# Side-chain requirements of a nanobody against an actinomycete response regulator

A largely helical surface that mixes acidic, basic and nonpolar side chains poses a chemical problem: a binder must cover the nonpolar groups without stranding the charges beside them. The target here is a response regulator transcription factor from Actinomycetota, possibly a single domain of it, and the binder is a 126-residue nanobody. All structures and effects are computational, so a prediction, not an assay, decides each label.

Target sequence: MQGETESAEEREFGLTPRERDVLRLVADGRTDRQIAEELFISVKTAGAHVSNILAKLGVRSRVQAATAAHRHELI

Starting nanobody: QVQLVESGGGLVQAGGSLRLSCAASGRTSSIYIVGWFRQAPGKEREIVGAISIKFGSTYYADSVRGRVTISRDYAQNTVYLQMNSLKPEDTAVYYCAAKDRSSRRLGLGPDKYDYWGQGTQVTVSS

Computed backbone of the complex, before any changes:
């Protein structure tokens, strides 16, 4: 899959560019408040992104999302 | 042990543009947010905007929204403030400031920033 764009990675799990940014912070162990601060979004929006990421990855927790992110090189 | 140095200030006519630079040196790897602030004579220091170093996400105060852009250059450890359509009300000393991950105090207020430059004067004539 060399030469593939962000669209190819998005299609694999359906993660948007913003969701990939959030996933990177989740993998670093950041809370919703810390994610909100660094991305300049509301805490409510950060939480919604985390929930959407869990659903798209088919996992139930932030720890599982972090593991999936590393396993599939999503970040 | 981070040093910040602003440059690019000066005198400009109303309607003009300026680009300010904030060069960072020292142990900059822990810096995750850089903010731009300004202080007009007789007023309190106020945020102009901020940028997330890793993600490039930006915040702009309402008073300048649509007229300023903050960007970064990783290779030079430099953050820029591009100001367009300048007004006499934009006359102020402009400061850059940085947040360190080790202290990570949440919020946009000046008391939440760990390192400060000495400032650069911007004067907008009518």
């Amino acid at each position: 899959m060399q030469g593939e764009t962000e669209s190819a990675e998005e299609r694999e799990f359906g993660l948007t560019p913003r969701e990939r940014d959030v996933l990177r912070l989740v993998a670093d162990g950041r809370t919703d408040r810390q994610i909100a601060e660094e991305l300049f979004i509301s805490v409510k929006t950060a939480g919604a992104h985390v929930s959407n990421i869990l659903a798209k990855l088919g996992v139930r927790s932030r720890v599982q999302a972090a593991t999936a992110a590393h396993r599939h090189e999503l970040i | 042990q981070v040093q910040l140095v602003e440059s690019g200030g000066g005198l400009v006519q109303a309607g003009g543009s300026l680009r300010l630079s904030c060069a960072a040196s020292g142990r900059t790897s822990s810096i995750y947010i850089v903010g731009w602030f300004r202080q007009a004579p007789g007023k309190e220091r106020e945020i102009v905007g901020a940028i997330s170093i890793k993600f490039g996400s930006t915040y702009y105060a309402d008073s300048v929204r649509g007229r300023v852009t903050i960007s970064r250059d990783y290779a030079q450890n430099t953050v820029y403030l591009q100001m367009n359509s300048l007004k006499p009300e934009d006359t102020a000393v402009y400061y850059c400031a940085a947040k360190d991950r080790s202290s990570r105090r949440l919020g946009l207020g000046p008391d939440k920033y760990d390192y400060w430059g000495q400032g650069t004067q911007v004067t907008v004539s009518s």

Numbering is sequential along each chain, not by an antibody scheme. The target site comprises helical residues R18, D21, R24, L25, D28, R33, Q34, E37, E38 and L39, with R30 and F40 in loops. Each design adds one nanobody mutation to the incumbent, the best design so far, and is compared with it.

## 1. I33V

I33V is classified as affinity-reducing in the prediction. In CDR1, I33 packs against target E37 and F40. Valine, one carbon shorter, retains only F40, suggesting that reach matters here. The starting design remains the incumbent.

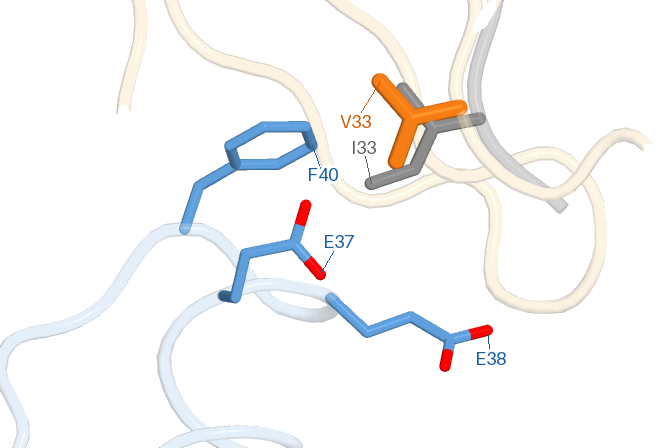
I33V beside target E37, E38 and F40, with the old side chain gray, the new one orange and target residues blue. Each close-up shows one of several predicted models, with close polar atoms joined by dashes; some don't hold up in repeat predictions, and the text doesn't count them.

## 2. S52L

For S52L, the predicted change in binding is a large decrease. The small CDR2 serine rests against target E38 and hydrogen-bonds to its backbone. The leucine variant has no reliable pose, plausibly because the larger side chain does not fit, and is discarded.

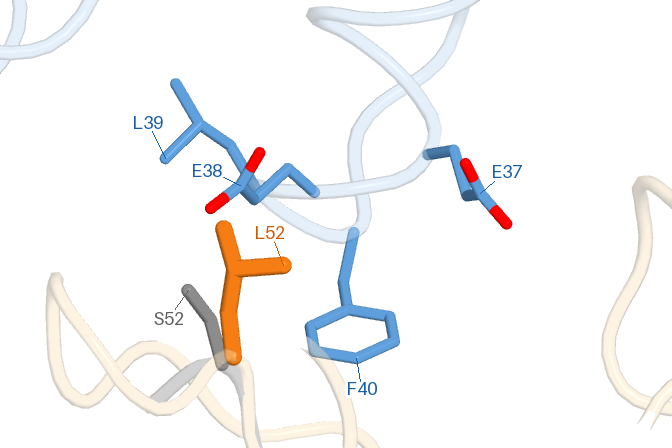
S52L laid onto the earlier design's pose, with target E37, E38, L39 and F40.

## 3. Y32F

With Y32F, modelled target binding is diminished. Y32 in CDR1 hydrogen-bonds to target E37 and packs against E37 and E38. Phenylalanine keeps only the E38 packing, implying that the hydroxyl ties the ring to the E37 carboxylate. Tyrosine stays.

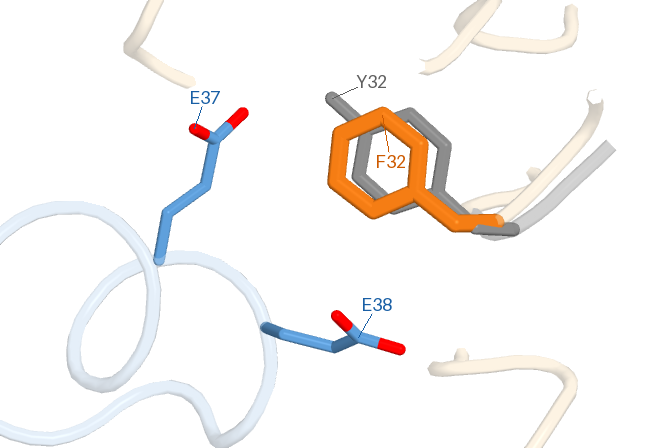
Y32F with target E37 and E38.

## 4. I31L

Variant I31L is predicted to be affinity-enhancing. Neither isomer at this CDR1 position touches the target consistently, so the contacts do not explain the gain. This design becomes the incumbent.

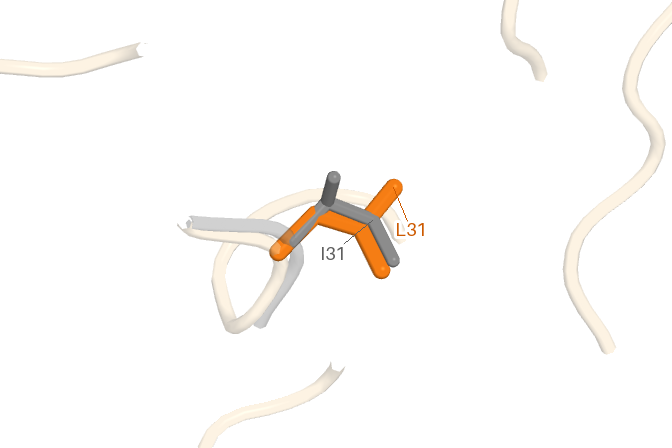
I31L, with no target residue close enough to be drawn.

## 5. Y32H

The computed classification of Y32H is strongly affinity-reducing. Histidine hydrogen-bonds to target E38 and packs against it, but gives up both tyrosine contacts with E37. Nanobody S52 trades its bond to the E38 backbone for one to the side chain, and nanobody F55 loses target R24. A bond to the neighboring glutamate apparently cannot replace the original, and Y32 is retained.

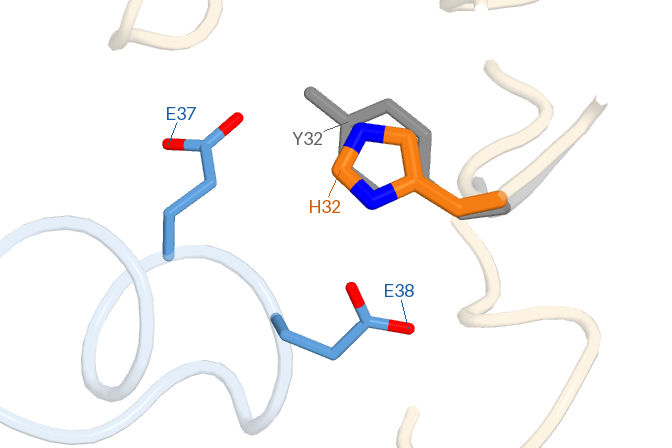
Y32H with target E37 and E38.

## 6. I33T

Predicted binding falls sharply with I33T, and the incumbent stands. Isoleucine spans target E37 and F40, whereas the threonine variant cannot be placed with confidence. Threonine is also β-branched but is shorter and polar, probably a poor match for the F40 ring.

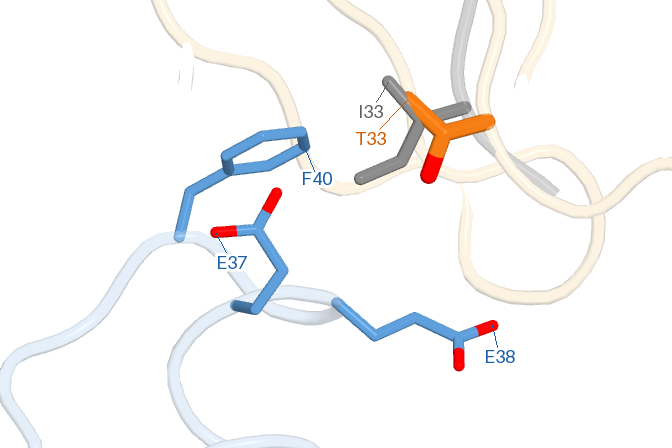
I33T with target E37, E38 and F40.

## 7. A50G

A50G leaves modelled binding essentially preserved. The methyl group of this CDR2 alanine packs against target F40, which glycine only grazes. That contact seems to contribute little, and with no gain the alanine is kept.

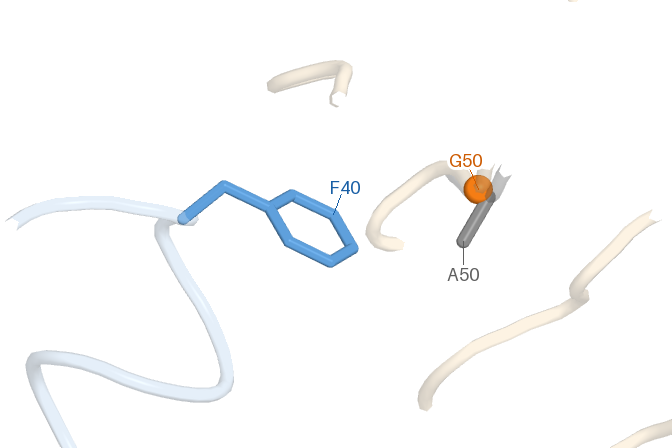
A50G with target F40.

## 8. I33V

Variant I33V, now combined with L31, is annotated as strongly affinity-lowering in the prediction. Valine again holds target F40 but misses E37, and the backbone of G107 in CDR3 also loses its hydrogen bond to E37. Isoleucine may help seat that glutamate between the two loops, and it stays.

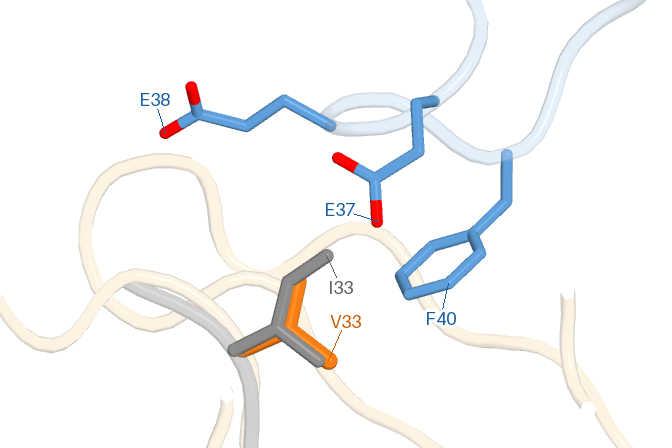
I33V with target E37, E38 and F40.

## 9. S52K

S52K is classified as strongly reducing predicted affinity and is rejected. Serine fits closely against target E38, while lysine yields no dependable pose despite a charge complementary to glutamate. Since leucine fares similarly, limited space is the likeliest explanation.

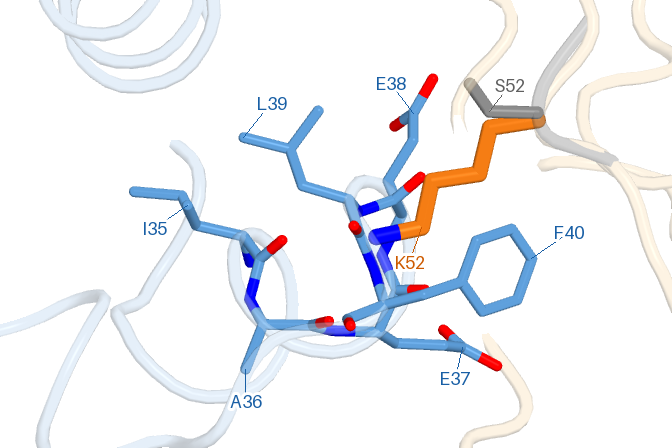
S52K laid onto the earlier design's pose, with target I35, A36, E37, E38, L39 and F40.

## 10. R104K

The expected change in binding for R104K is an increase. This CDR3 arginine lies near the like-charged target R30 in the starting design and only brushes target Q34 in the incumbent. Lysine keeps the positive charge and makes no persistent contact, so the contacts offer no clear reason for the gain. The new incumbent carries L31 and K104.

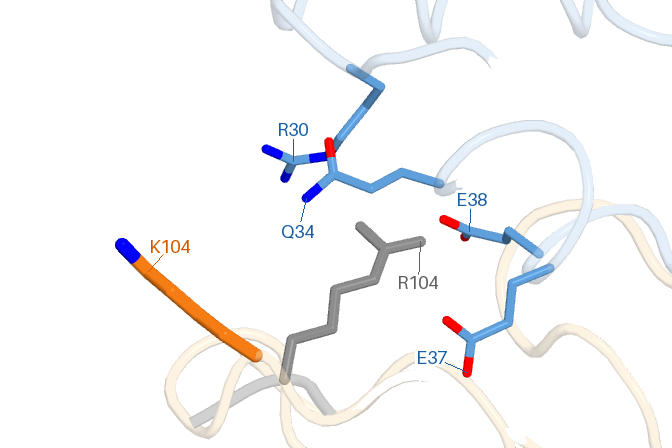
R104K with target R30, Q34, E37 and E38.

## 11. I33V

With I33V added to L31 and K104, predicted binding is diminished. Packing against target E37 disappears once more while F40 is retained, and nanobody S52 loses its bond to the target E38 backbone. The preference for isoleucine thus holds in each of these backgrounds, and the incumbent is unchanged.

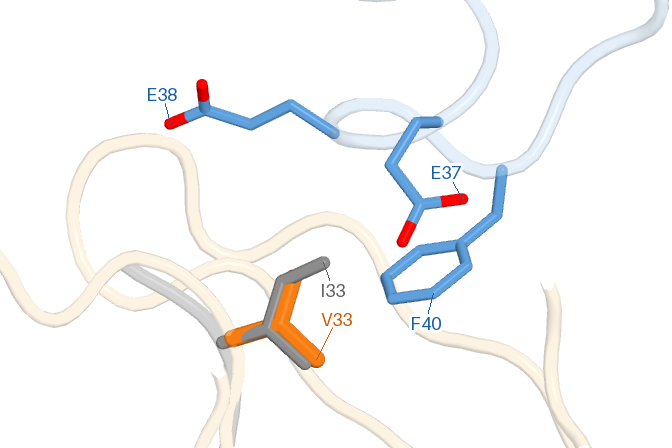
I33V with target E37, E38 and F40.

## 12. R101I

Variant R101I is computed to be affinity-lowering. R101 in CDR3 forms a salt bridge with target E38 while sitting close to the positive target R30. Isoleucine removes that repulsion and packs against R30, but forfeits the salt bridge, and nanobody S52 loses its bond to the E38 backbone. The ion pair appears to outweigh the repulsion, and arginine stays.

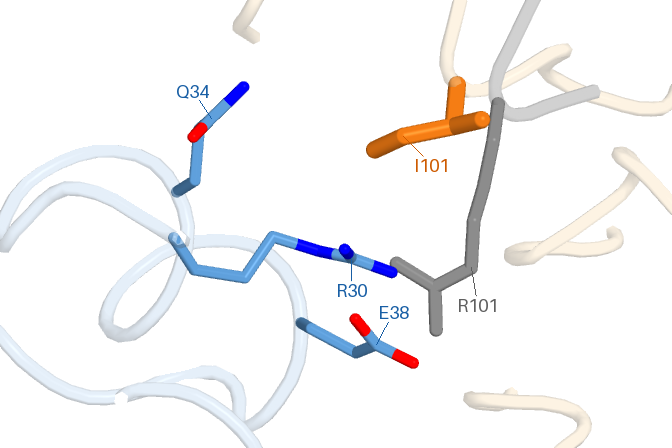
R101I with target R30, Q34 and E38.

## 13. I51L

The predicted classification of I51L is affinity-neutral. Both isomers at this CDR2 position make only glancing contact with target F40, consistent with a peripheral role. The mutation is not carried forward.

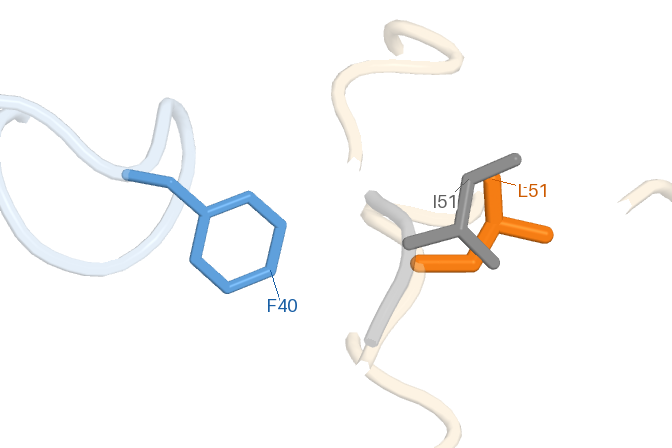
I51L with target F40.

## 14. Y59F

For Y59F, the modelled change in binding is negligible, and the incumbent stands. Either ring at this CDR2 position packs against target F40. The hydroxyl appears dispensable here, unlike that of nanobody Y32, which has a carboxylate partner.

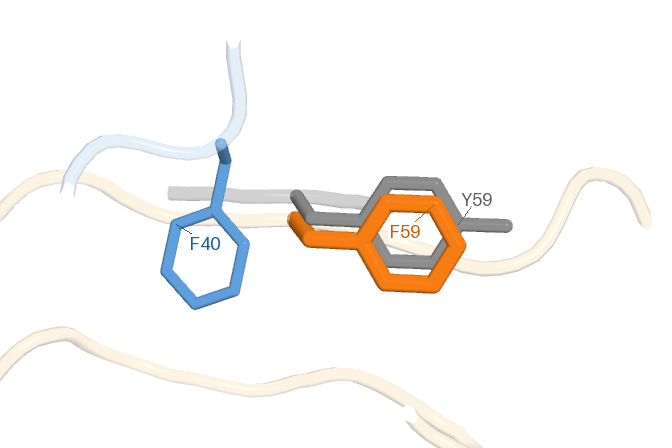
Y59F with target F40.

## 15. S57Y

With S57Y, predicted target binding is enhanced. The CDR2 serine hydrogen-bonds to target R18 and packs against L39. Tyrosine hydrogen-bonds to both R18 and D21 and packs against R18, D21, L39 and F40. A ring with a polar tip plausibly suits this patch, where nonpolar residues adjoin charges. Although nanobody S52 loses its bond to the target E38 backbone, Y57 joins L31 and K104 in the incumbent.

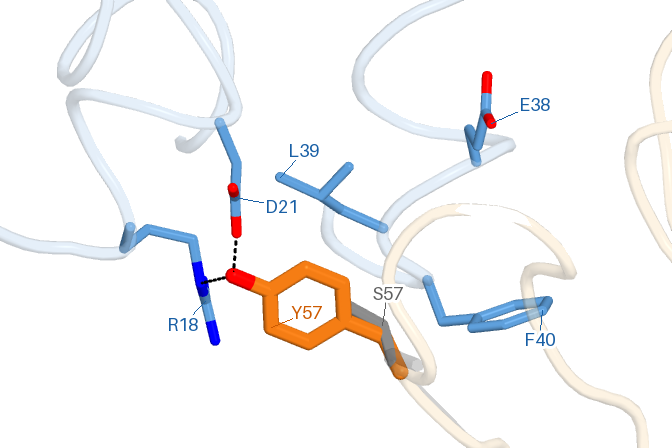
S57Y with target R18, D21, E38, L39 and F40.

## 16. K54R

Variant K54R is annotated as preserving predicted affinity. K54 in CDR2 pairs with target D28 in the starting design, but in the incumbent only skims R24, D28 and E38. Arginine forms a salt bridge with D28 while approaching the positive R24, and the two effects may cancel. Lysine is kept.

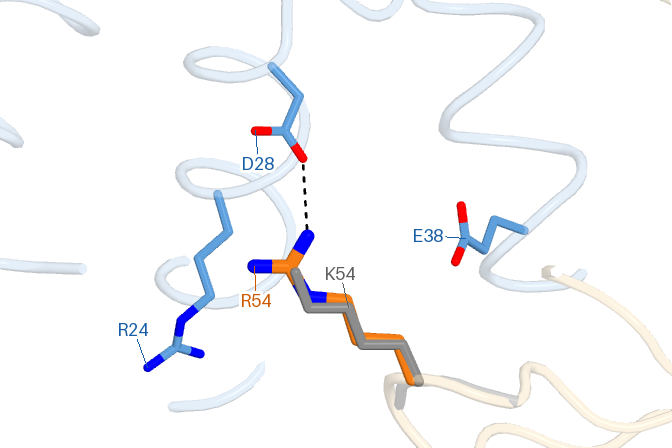
K54R with target R24, D28 and E38.

## 17. K54Y

K54Y is classified as affinity-neutral in the prediction and is not adopted. Tyrosine replaces the faint lysine contacts with packing against target R24. With lysine, arginine and tyrosine about equivalent, this position appears tolerant and does not seem to need a charge.

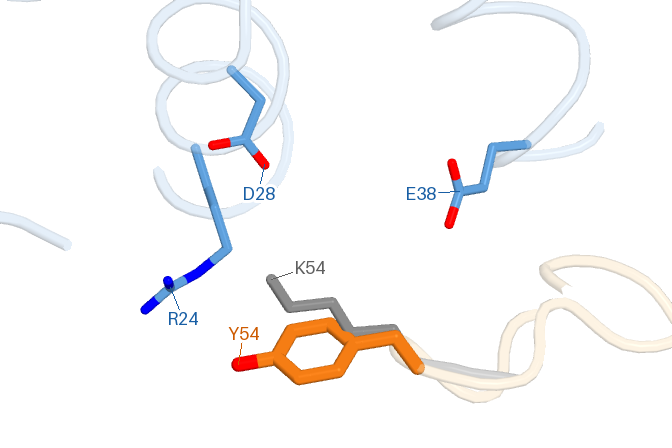
K54Y with target R24, D28 and E38.

## 18. F55S

Computed binding shows a large decrease with F55S. The CDR2 phenylalanine covers target D21, R24, L25 and E38, whereas serine scarcely reaches E38. Nanobody Y32 also loses its packing against target E38, and nanobody L106 loses target Q34. S52 regains its bond to the E38 backbone, but this apparently cannot offset the lost ring. F55 stays.

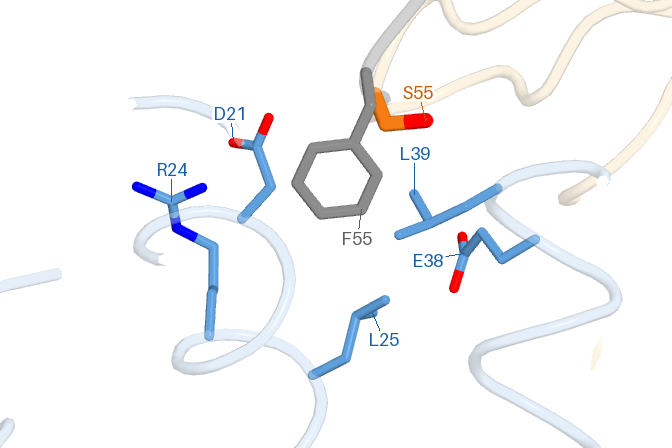
F55S with target D21, R24, L25, E38 and L39.

## 19. A50F

With A50F, modelled binding is greatly diminished, and the incumbent stands. Alanine fits against target F40, but the phenylalanine variant has no credible pose. Given that glycine is tolerated, the space probably admits only small residues.

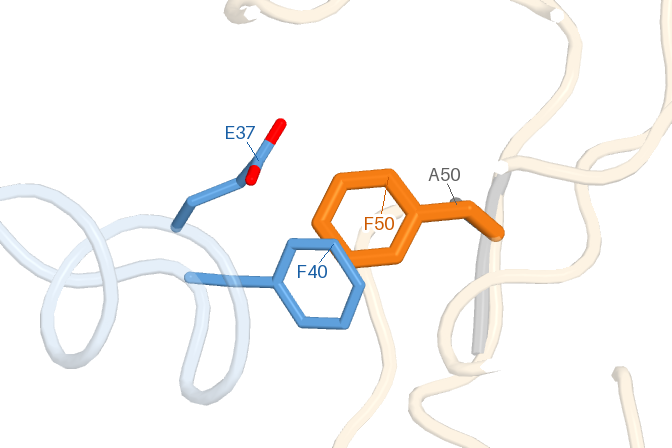
A50F laid onto the earlier design's pose, with target E37 and F40.

## The final design and what the target favors

The best design overall is design 15, which carries I31L, S57Y and R104K. Its interface is modelled with confidence, and its predicted binding is far better than that of the starting nanobody.

Final nanobody: QVQLVESGGGLVQAGGSLRLSCAASGRTSSLYIVGWFRQAPGKEREIVGAISIKFGYTYYADSVRGRVTISRDYAQNTVYLQMNSLKPEDTAVYYCAAKDRSSKRLGLGPDKYDYWGQGTQVTVSS

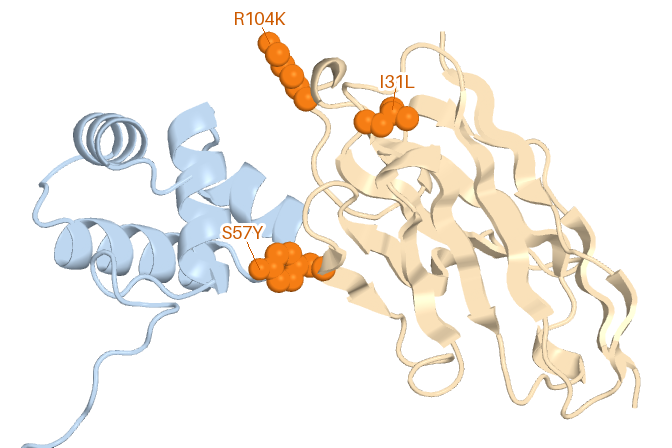
The final complex, with the target pale blue, the nanobody pale orange and side chains that differ from the start as orange spheres.

The predictions favor a binder that engages both target glutamates. E37 receives hydrogen bonds from nanobody Y32 and the G107 backbone, a salt bridge from K99, and packing from I33 and L106, while E38 pairs with nanobody R101. Target F40 is surrounded by nanobody I33, A50, Y57, Y59 and L108. The roles of K99, L106, G107 and L108 rest on modelled contacts alone, as none is mutated.

The favored side chains are tyrosine at 32, isoleucine at 33, arginine at 101, a broad nonpolar ring at 55 over target L25, and tyrosine at 57 to reach target R18 and D21. L31 and K104 are preferred without a clear contact explanation, and positions 51, 54 and 59 tolerate the substitutions tried. The predictions disfavor bulk at 50 or 52, shorter side chains at 33 or 55, and the loss of either the hydroxyl at 32 or the salt bridge at 101.